# Fitting a nanobody to a bacterial antibiotic biosynthesis monooxygenase

Let's begin with the surface that the binder covered. On our target, a bacterial antibiotic biosynthesis monooxygenase, it took in a helix near the N-terminus, a helical stretch much farther along the chain, a loop carrying an aspartate, and the strand following that loop.

The target sequence: MDQHTTYLQQLQHNGGPVVLINQFDVAPEDAERFLDASADDAGFMRQQPGCISTQLHRGTAGSSTFVNVAVWESARGLGDAFRSPEFRTRTAQYPDSTVASPHVFEKVAVPGVCVA

The starting binder, a 125-residue nanobody: EVQLVESGGGVVQPGGSLRLSCAASGFTFSRLNMYWYRQAAGIERELIAAINTGGSTIYVDSVKGRFTISRDNSENTMYLQMNSLRAEDTGLYYCARPLIQPADIRNLIGITYSWGQGTLVTVSS

Computed backbone of the complex, before any changes:
Amino acid sequence: MDQHTTYLQQLQHNGGPVVLINQFDVAPEDAERFLDASADDAGFMRQQPGCISTQLHRGTAGSSTFVNVAVWESARGLGDAFRSPEFRTRTAQYPDSTVASPHVFEKVAVPGVCVA
Amino acid sequence: EVQLVESGGGVVQPGGSLRLSCAASGFTFSRLNMYWYRQAAGIERELIAAINTGGSTIYVDSVKGRFTISRDNSENTMYLQMNSLRAEDTGLYYCARPLIQPADIRNLIGITYSWGQGTLVTVSS
């Protein structure tokens, strides 16, 4: 995690689109409960203003680490969704072992390789 | 059932000290970051201090050097030592645990908490 930049500062970013990458670490015994909670949460988030896409990834080799990659039109829309009562209600469904590491990115173009 | 019970509030004169406690039950206390918030009349609850599972702390600027947050994992208890109290410290003080824990204790947005009922601190001459 970047020691000089906080998630709160990133949510004040003007412009878009932005990419939220949110890593979750959970206890191995909680992986199925985490998946159930995240599925419900993703259904809600997909309907929020400014959500373009969301995709959860699970670490290979039996890992209980997950990464969600979500594209939002703006940091403002992302912040509004995370402040919503509907999201807050859903957070209670996650196992207590869940640790989240979110960070907000802009895509970077590399000529001949990828576009922004 | 998650329970957080604050105690130690009271009326003190400016310059005085108080020690708040938050007794926790219904979850594995040692695995969670813990937070103190306060709410003065007419404003939203605001973070004042937080402590992670390893004992690292953050403070808002207005309390740095005067308040010390600590935890005792064997007693499932968090503390707030408040020294050099000022009138602007008056308010309800809440302890809180996150529902989804941020790995970086500085990441405060999108956190939903379970809250205690609060303990009242009044600083008056």

Residues are numbered sequentially along each chain, without an antibody numbering scheme. Every structure and every change in binding here was computed, and none was measured. A script chose the swaps and made each variant from the best design so far, which I'll call the incumbent. Binder position 32 lay in CDR1, and the other swapped positions lay in CDR3.

## L32R/I111V

At the start, the binder's Leu32 only grazed the target's loop at Asp96, and its Ile111 had no lasting contact. The prediction was that L32R/I111V probably left the binder holding the target far more tightly.

The new Arg32 lay against target Asp96, formed a salt bridge with it and hydrogen-bonded to its backbone, while Val111 stayed disengaged. The charge pairing was the likelier explanation, though the swaps weren't tested apart. Both were carried forward.

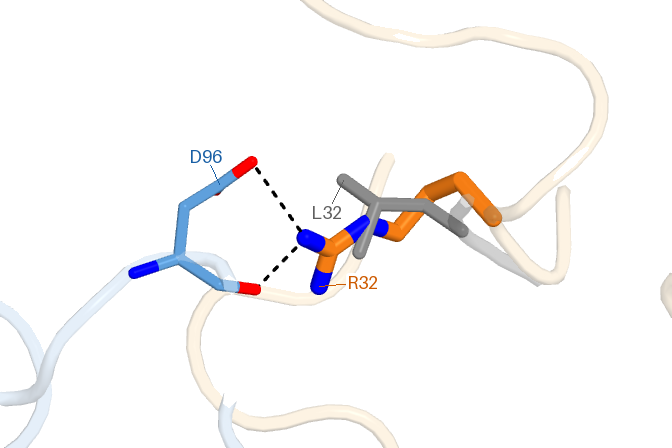
L32R beside target Asp96, with the old side chain in gray, the new one in orange and the target in blue. Dashes in these pictures mark polar contacts in a single prediction; the text goes by what most predictions agree on, which may be fewer bonds.

## R32Y/I109F

This variant exchanged that arginine, along with binder Ile109, which rested on the target's Leu8, Leu11 and Arg83. In the modelling, R32Y/I109F appeared to compromise binding, so the incumbent stayed.

Tyr32 still hydrogen-bonded to target Asp96 but offered no charge, and Phe109 met target Tyr7, Leu11, Leu78 and Val104. The binder shifted, and its Arg97 also lost a salt bridge to Asp96. Lost charge pairing or added bulk could have been responsible.

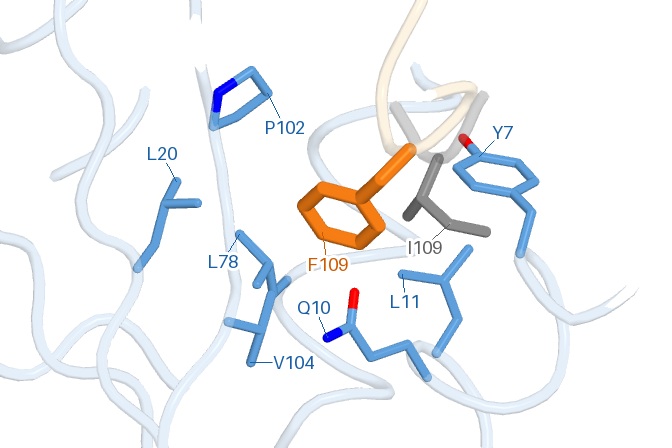
I109F among target Tyr7, Leu11, Leu78 and Val104, with the old binder laid onto the new pose.

## I100L

Now consider a change of shape alone. Binder Ile100 sat against the target's Thr91 and Tyr94, where helix gave way to loop. Following I100L, predicted affinity increased over the incumbent's.

Leu100 kept both neighbors and reached target Thr98 too, although binder Gln101 lost its backbone bond to that residue. Moving the branch point outward may have fitted this recess better. The leucine was carried forward.

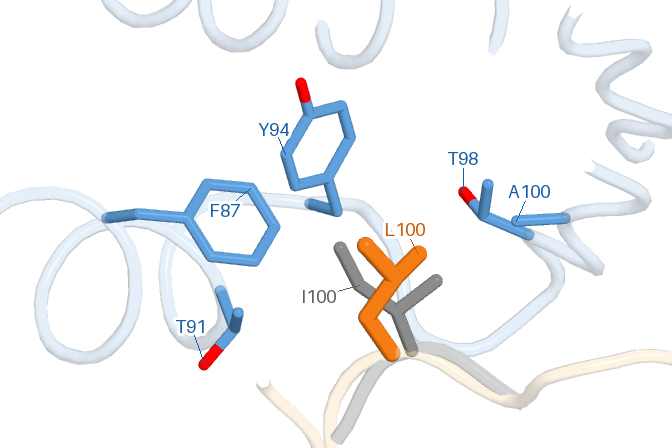
I100L with target Phe87, Thr91, Tyr94, Thr98 and Ala100.

## P102N/R106P

Binder Pro102 skimmed the target strand at Val99 and Ala100. Binder Arg106 hydrogen-bonded to the backbone of target Asp2 and Gln3 and leaned on Thr6. With P102N/R106P, computed binding weakened sharply, and the pair was dropped.

Asn102 remained at the fringe, while Pro106 had no stable partner. Proline could not donate arginine's hydrogen bonds and may have strained the loop, but removing the proline at 102 may have cost something too.

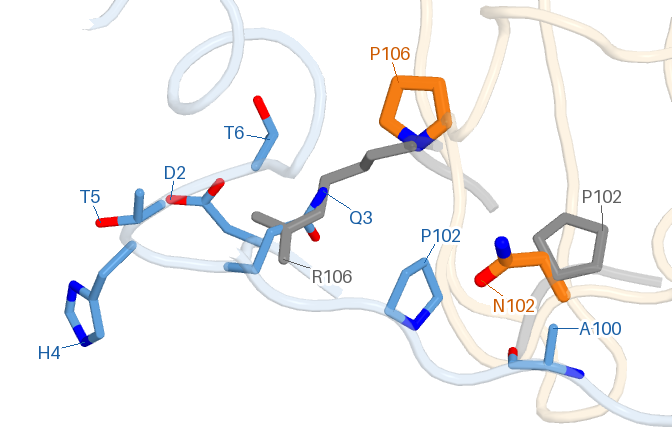
R106P and P102N with target Asp2, Gln3, Thr6, Ala100 and Pro102.

## R32Q/L100H

Here the swaps fell on binder Arg32, paired with target Asp96, and binder Leu100, nestled against target Thr91, Tyr94 and Thr98. R32Q/L100H was predicted to render the binder much less potent, and the incumbent stood.

Gln32 retained only the hydrogen bond to the aspartate's backbone. His100 had the same neighbors as leucine, but put a polar ring where a hydrocarbon had been. Both changes plausibly contributed.

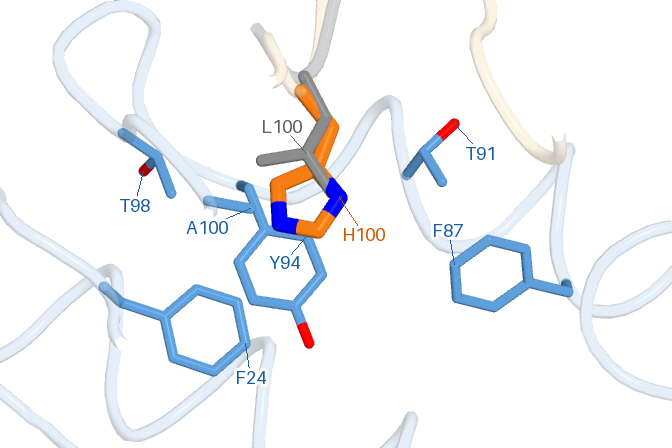
L100H among target Phe24, Phe87, Thr91, Tyr94 and Thr98.

## R32W

Next, binder Arg32, with its salt bridge and hydrogen bond to target Asp96, was swapped by itself. By the calculation, R32W probably left the binder attached less tightly, and it was set aside.

Trp32 simply lay against the aspartate. The pose moved, the binder's Arg97 lost its own salt bridge, and some contacts with the target's N-terminus disappeared. In this setting, the ring apparently did not repay those losses.

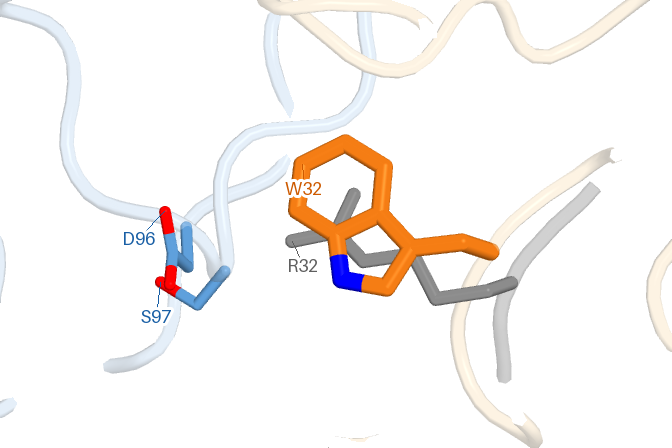
R32W next to target Asp96 and Ser97.

## N107D/I109F

Binder Asn107 and Ile109 both touched the target's Tyr7, and the isoleucine also met target Leu8, Leu11 and Arg83. N107D/I109F appeared to reduce predicted binding, so neither swap was kept.

Asp107 stayed on the tyrosine, whereas Phe109 left it and picked up target Gly79 and Phe82. Binder Thr112 lost its hydrogen bond to target Thr91. A new charge or a larger ring may have sat poorly on this mostly nonpolar patch.

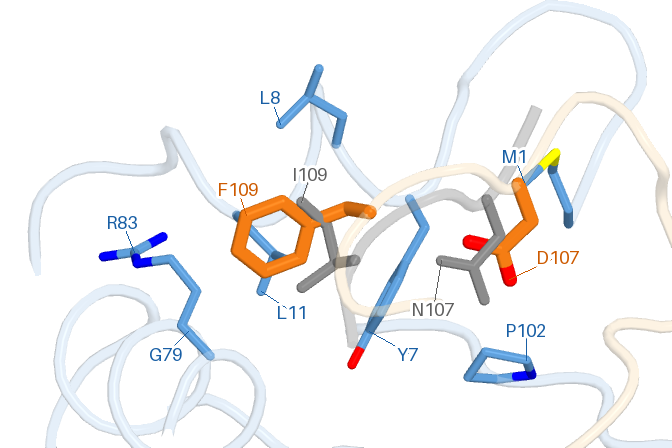
I109F and N107D with target Tyr7, Leu8, Leu11, Gly79 and Arg83.

## I109F/T112Q

The same swap of binder Ile109 came with one at Thr112, which rested on target Arg88 and hydrogen-bonded to target Thr91. Against the incumbent, computed affinity following I109F/T112Q decreased steeply, and the variant was discarded.

Phe109 contacted the target's Tyr7, Leu11 and Phe82, while Gln112 reached target Phe87 and the backbone of Phe82. Enlarging both side chains may have crowded the loop against the helices, despite the new contacts.

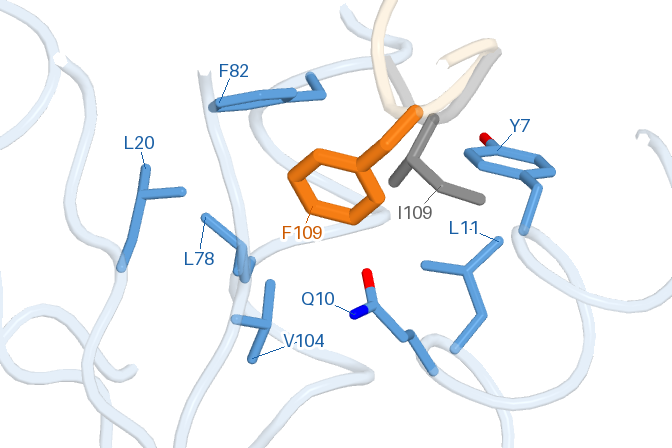
I109F near target Tyr7, Leu11, Phe82 and Val104, with the old binder laid onto the new pose.

## R32L/L100V

This variant returned binder Arg32, the partner of target Asp96, to leucine, and shortened binder Leu100 beside target Thr91, Tyr94 and Thr98. With R32L/L100V, modelled binding weakened, and the incumbent remained.

Leu32 hardly reached the aspartate. Val100 kept leucine's neighbors, and binder Gln101 regained its backbone bond to target Thr98. I'd suspect the lost hold on Asp96, although valine may also have filled its space less well.

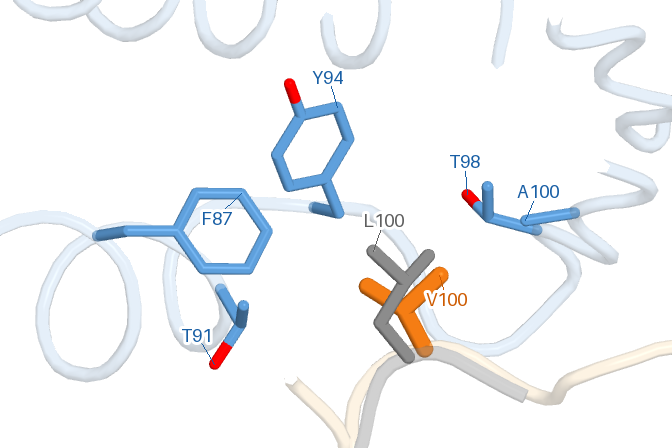
L100V with target Phe87, Thr91, Tyr94, Thr98 and Ala100.

## R32W/Y113F

Binder Arg32 was still paired with target Asp96, while binder Tyr113 had no consistent contact. R32W/Y113F rendered the binder more potent in the prediction, and this variant became the incumbent.

Trp32 again lay on the aspartate, the pose shifted, and the salt bridges there were lost. The backbone of Phe113 hydrogen-bonded to target Arg88, which binder Leu99 now touched too, and binder Arg106 settled on target Tyr7.

Remember that R32W alone had lost to the same incumbent, so Y113F made the difference, at least alongside tryptophan. Removing the hydroxyl perhaps helped the loop settle. The backbone bond couldn't be the whole explanation, because Tyr113 had also made it in losing variants.

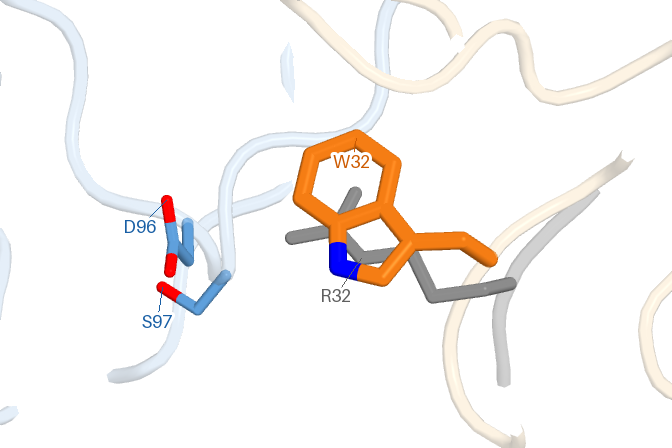
R32W alongside target Asp96 and Ser97.

## R106L

In the new incumbent, binder Arg106 lay against Tyr7 on the target's N-terminal helix. R106L probably left binding about as tight, according to the prediction, and the arginine was retained.

Leu106 only brushed the tyrosine, and binder Leu99 took over from Leu100 in touching target Thr91. In this pose, position 106 seemed not to need a positive charge.

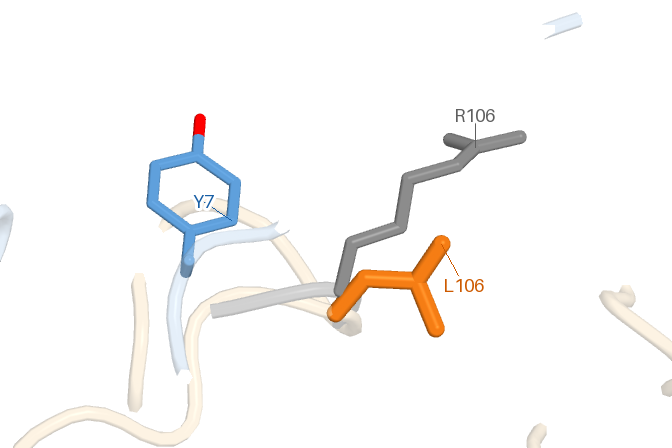
R106L beside target Tyr7.

## D104Y

Binder Asp104 made just a glancing contact with the target's Tyr7. In the computation, D104Y appeared to compromise binding severely, and it was rejected.

Tyr104 reached target Met1, while binder Arg106 came off target Tyr7 and binder Asn107 stopped resting on target Pro102. The small, charged aspartate may have supported a loop shape that the bulky ring disturbed. So a residue could matter while scarcely meeting the target.

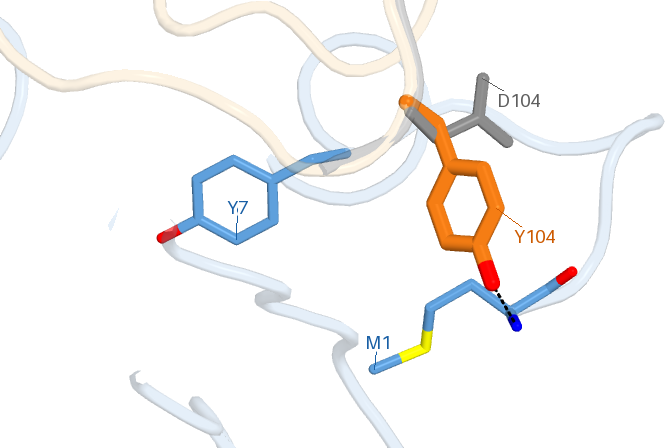
D104Y with target Met1 and Tyr7.

## P102L/S114N

Both binder residues sat at the margin, Pro102 by target Val99 and Ala100, and Ser114 by target Arg88. Following P102L/S114N, expected affinity decreased relative to the incumbent, which stayed.

The replacements were just as peripheral, so their own contacts didn't explain the result. One possibility is that proline's rigidity had helped hold the neighboring backbone against the target strand.

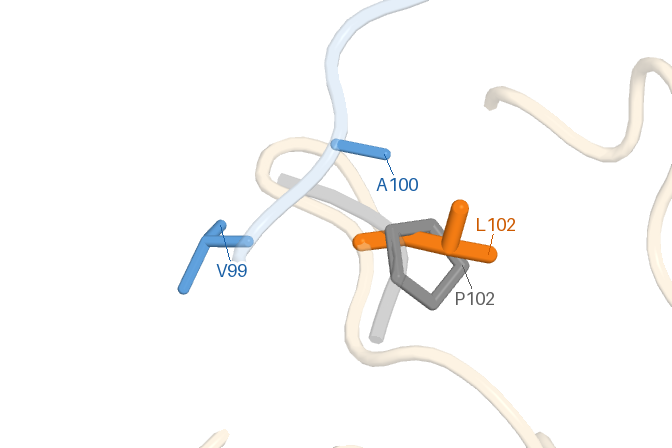
P102L beside target Val99 and Ala100.

## A103V/L108N

Binder Ala103 was hydrogen-bonded, backbone to backbone, with target Ala100, and binder Leu108 leaned on target Leu8. With A103V/L108N, predicted binding weakened greatly, and neither swap survived.

Val103 kept the bond and added contact with target Val99 and Ser101, and Asn108 still met Leu8. However, binder Asn107 lost its hydrogen bond to the backbone of target Pro102. Valine may have crowded the strand, or the polar amide may have been a poor partner for leucine.

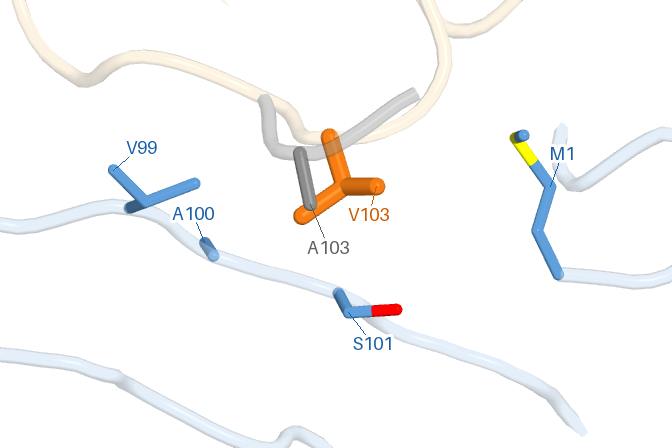
A103V with target Met1, Val99, Ala100 and Ser101.

## P102I/N107D

The binder's Pro102 lay lightly on the strand, while its Asn107 touched target Tyr7 and hydrogen-bonded to the backbone of the target's own Pro102. As modelled, P102I/N107D rendered the binder less potent, leaving the incumbent in place.

Ile102 made little contact, the pose moved, and Asp107 bonded to the backbone of target Tyr7 instead. Unlike asparagine, a charged aspartate side chain cannot donate a hydrogen bond to a proline carbonyl. That may have mattered, as may the lost rigidity at binder position 102.

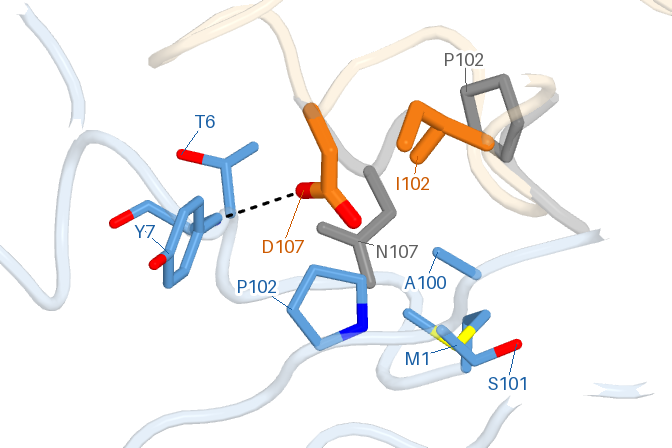
N107D and P102I with target Thr6, Tyr7, Ala100, Ser101 and Pro102.

## L100I/S114G

By now binder Leu100 touched the target's Thr91, Tyr94, Thr98 and Ala100, while binder Ser114 still grazed target Arg88. L100I/S114G probably left computed binding about as tight as before, so the incumbent was kept.

Ile100 held all those neighbors except Ala100, and Gly114 stayed marginal. Leucine's earlier advantage may have depended on the earlier pose, or the glycine may have offset its loss.

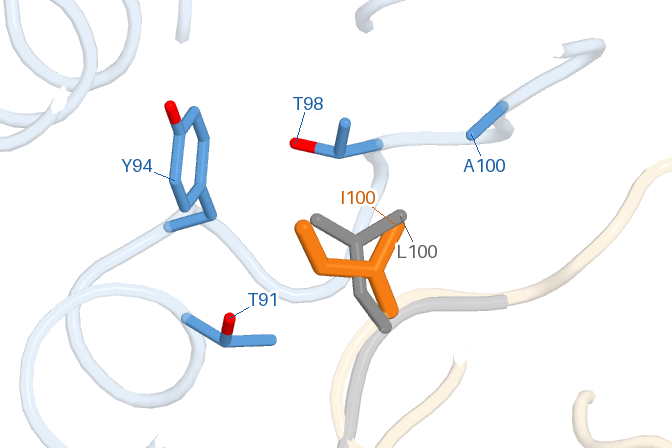
L100I among target Thr91, Tyr94, Thr98 and Ala100.

## G110D

Binder Gly110 lay just within reach of the target's helical residues Phe82 and Phe87. In the prediction, G110D appeared to undermine binding badly, and it was not adopted.

Asp110 found no regular partner, and the binder's Arg106 and Asn107 lost packing against target Tyr7 and Pro102, respectively. A carboxylate would be costly to bury beside aromatic rings, and the loop may also have needed glycine's flexibility.

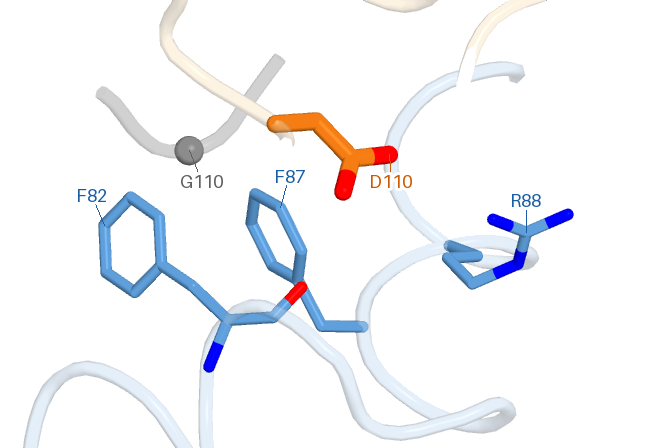
G110D near target Phe82, Phe87 and Arg88.

## Q101P

Binder Gln101 rested on target Val99 and shared a main-chain hydrogen bond with target Ala100. Following Q101P, predicted affinity fell far below that of the incumbent, which stayed.

The variant could not be placed reliably on the target, so I have no new contacts to describe. Proline lacks a backbone amide hydrogen and restricts the chain's geometry, which likely disrupted pairing with the strand.

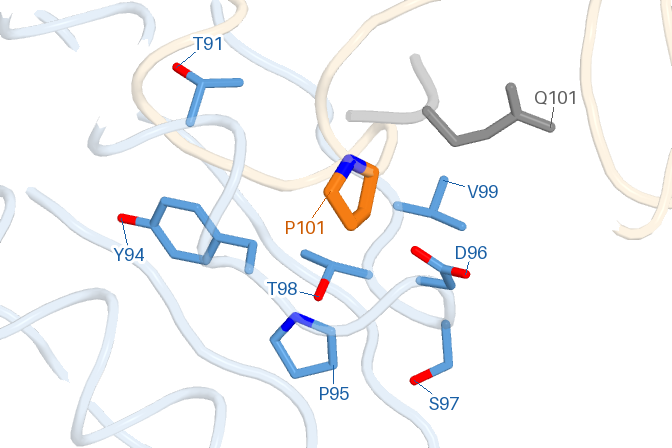
Q101P laid onto the earlier design's pose, near target Tyr94, Asp96, Thr98 and Val99.

## The design with L32W/I100L/I111V/Y113F

The best design overall was the incumbent established by R32W/Y113F. It was predicted to bind far better than the starting nanobody, and its interface was modelled with confidence.

Its sequence: EVQLVESGGGVVQPGGSLRLSCAASGFTFSRWNMYWYRQAAGIERELIAAINTGGSTIYVDSVKGRFTISRDNSENTMYLQMNSLRAEDTGLYYCARPLLQPADIRNLIGVTFSWGQGTLVTVSS

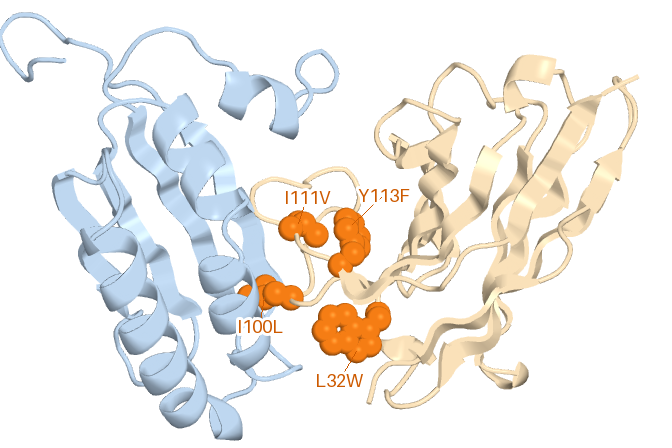
The whole final complex, with the target in pale blue, the binder in pale orange and the side chains that differ from the start as orange spheres.

So what did this target want? The predictions favored a CDR3 that paired its backbone with the target strand, through binder Gln101 and Ala103 at target Ala100, with nonpolar packing on either side. That meant leucine at binder position 100, with isoleucine comparable in one setting, Leu108 on target Leu8, and Ile109 among target Tyr7, Phe82, Pro102 and Val104. Binder Asn107 supplied a neutral hydrogen-bond donor, and binder Leu99, Thr112 and Phe113 gathered around target Arg88. Facing target Asp96, the predictions favored arginine at binder position 32 or, better still, tryptophan accompanied by Phe113.

They disfavored proline at binder position 101, tyrosine at 104 and aspartate in place of Gly110, each tested alone. Every variant that replaced binder Pro102, or introduced Asp107 or Phe109, also lost, though always with another swap present. Above all, the predictions seemed to favor preserving the shape of CDR3, even at positions that hardly met the target.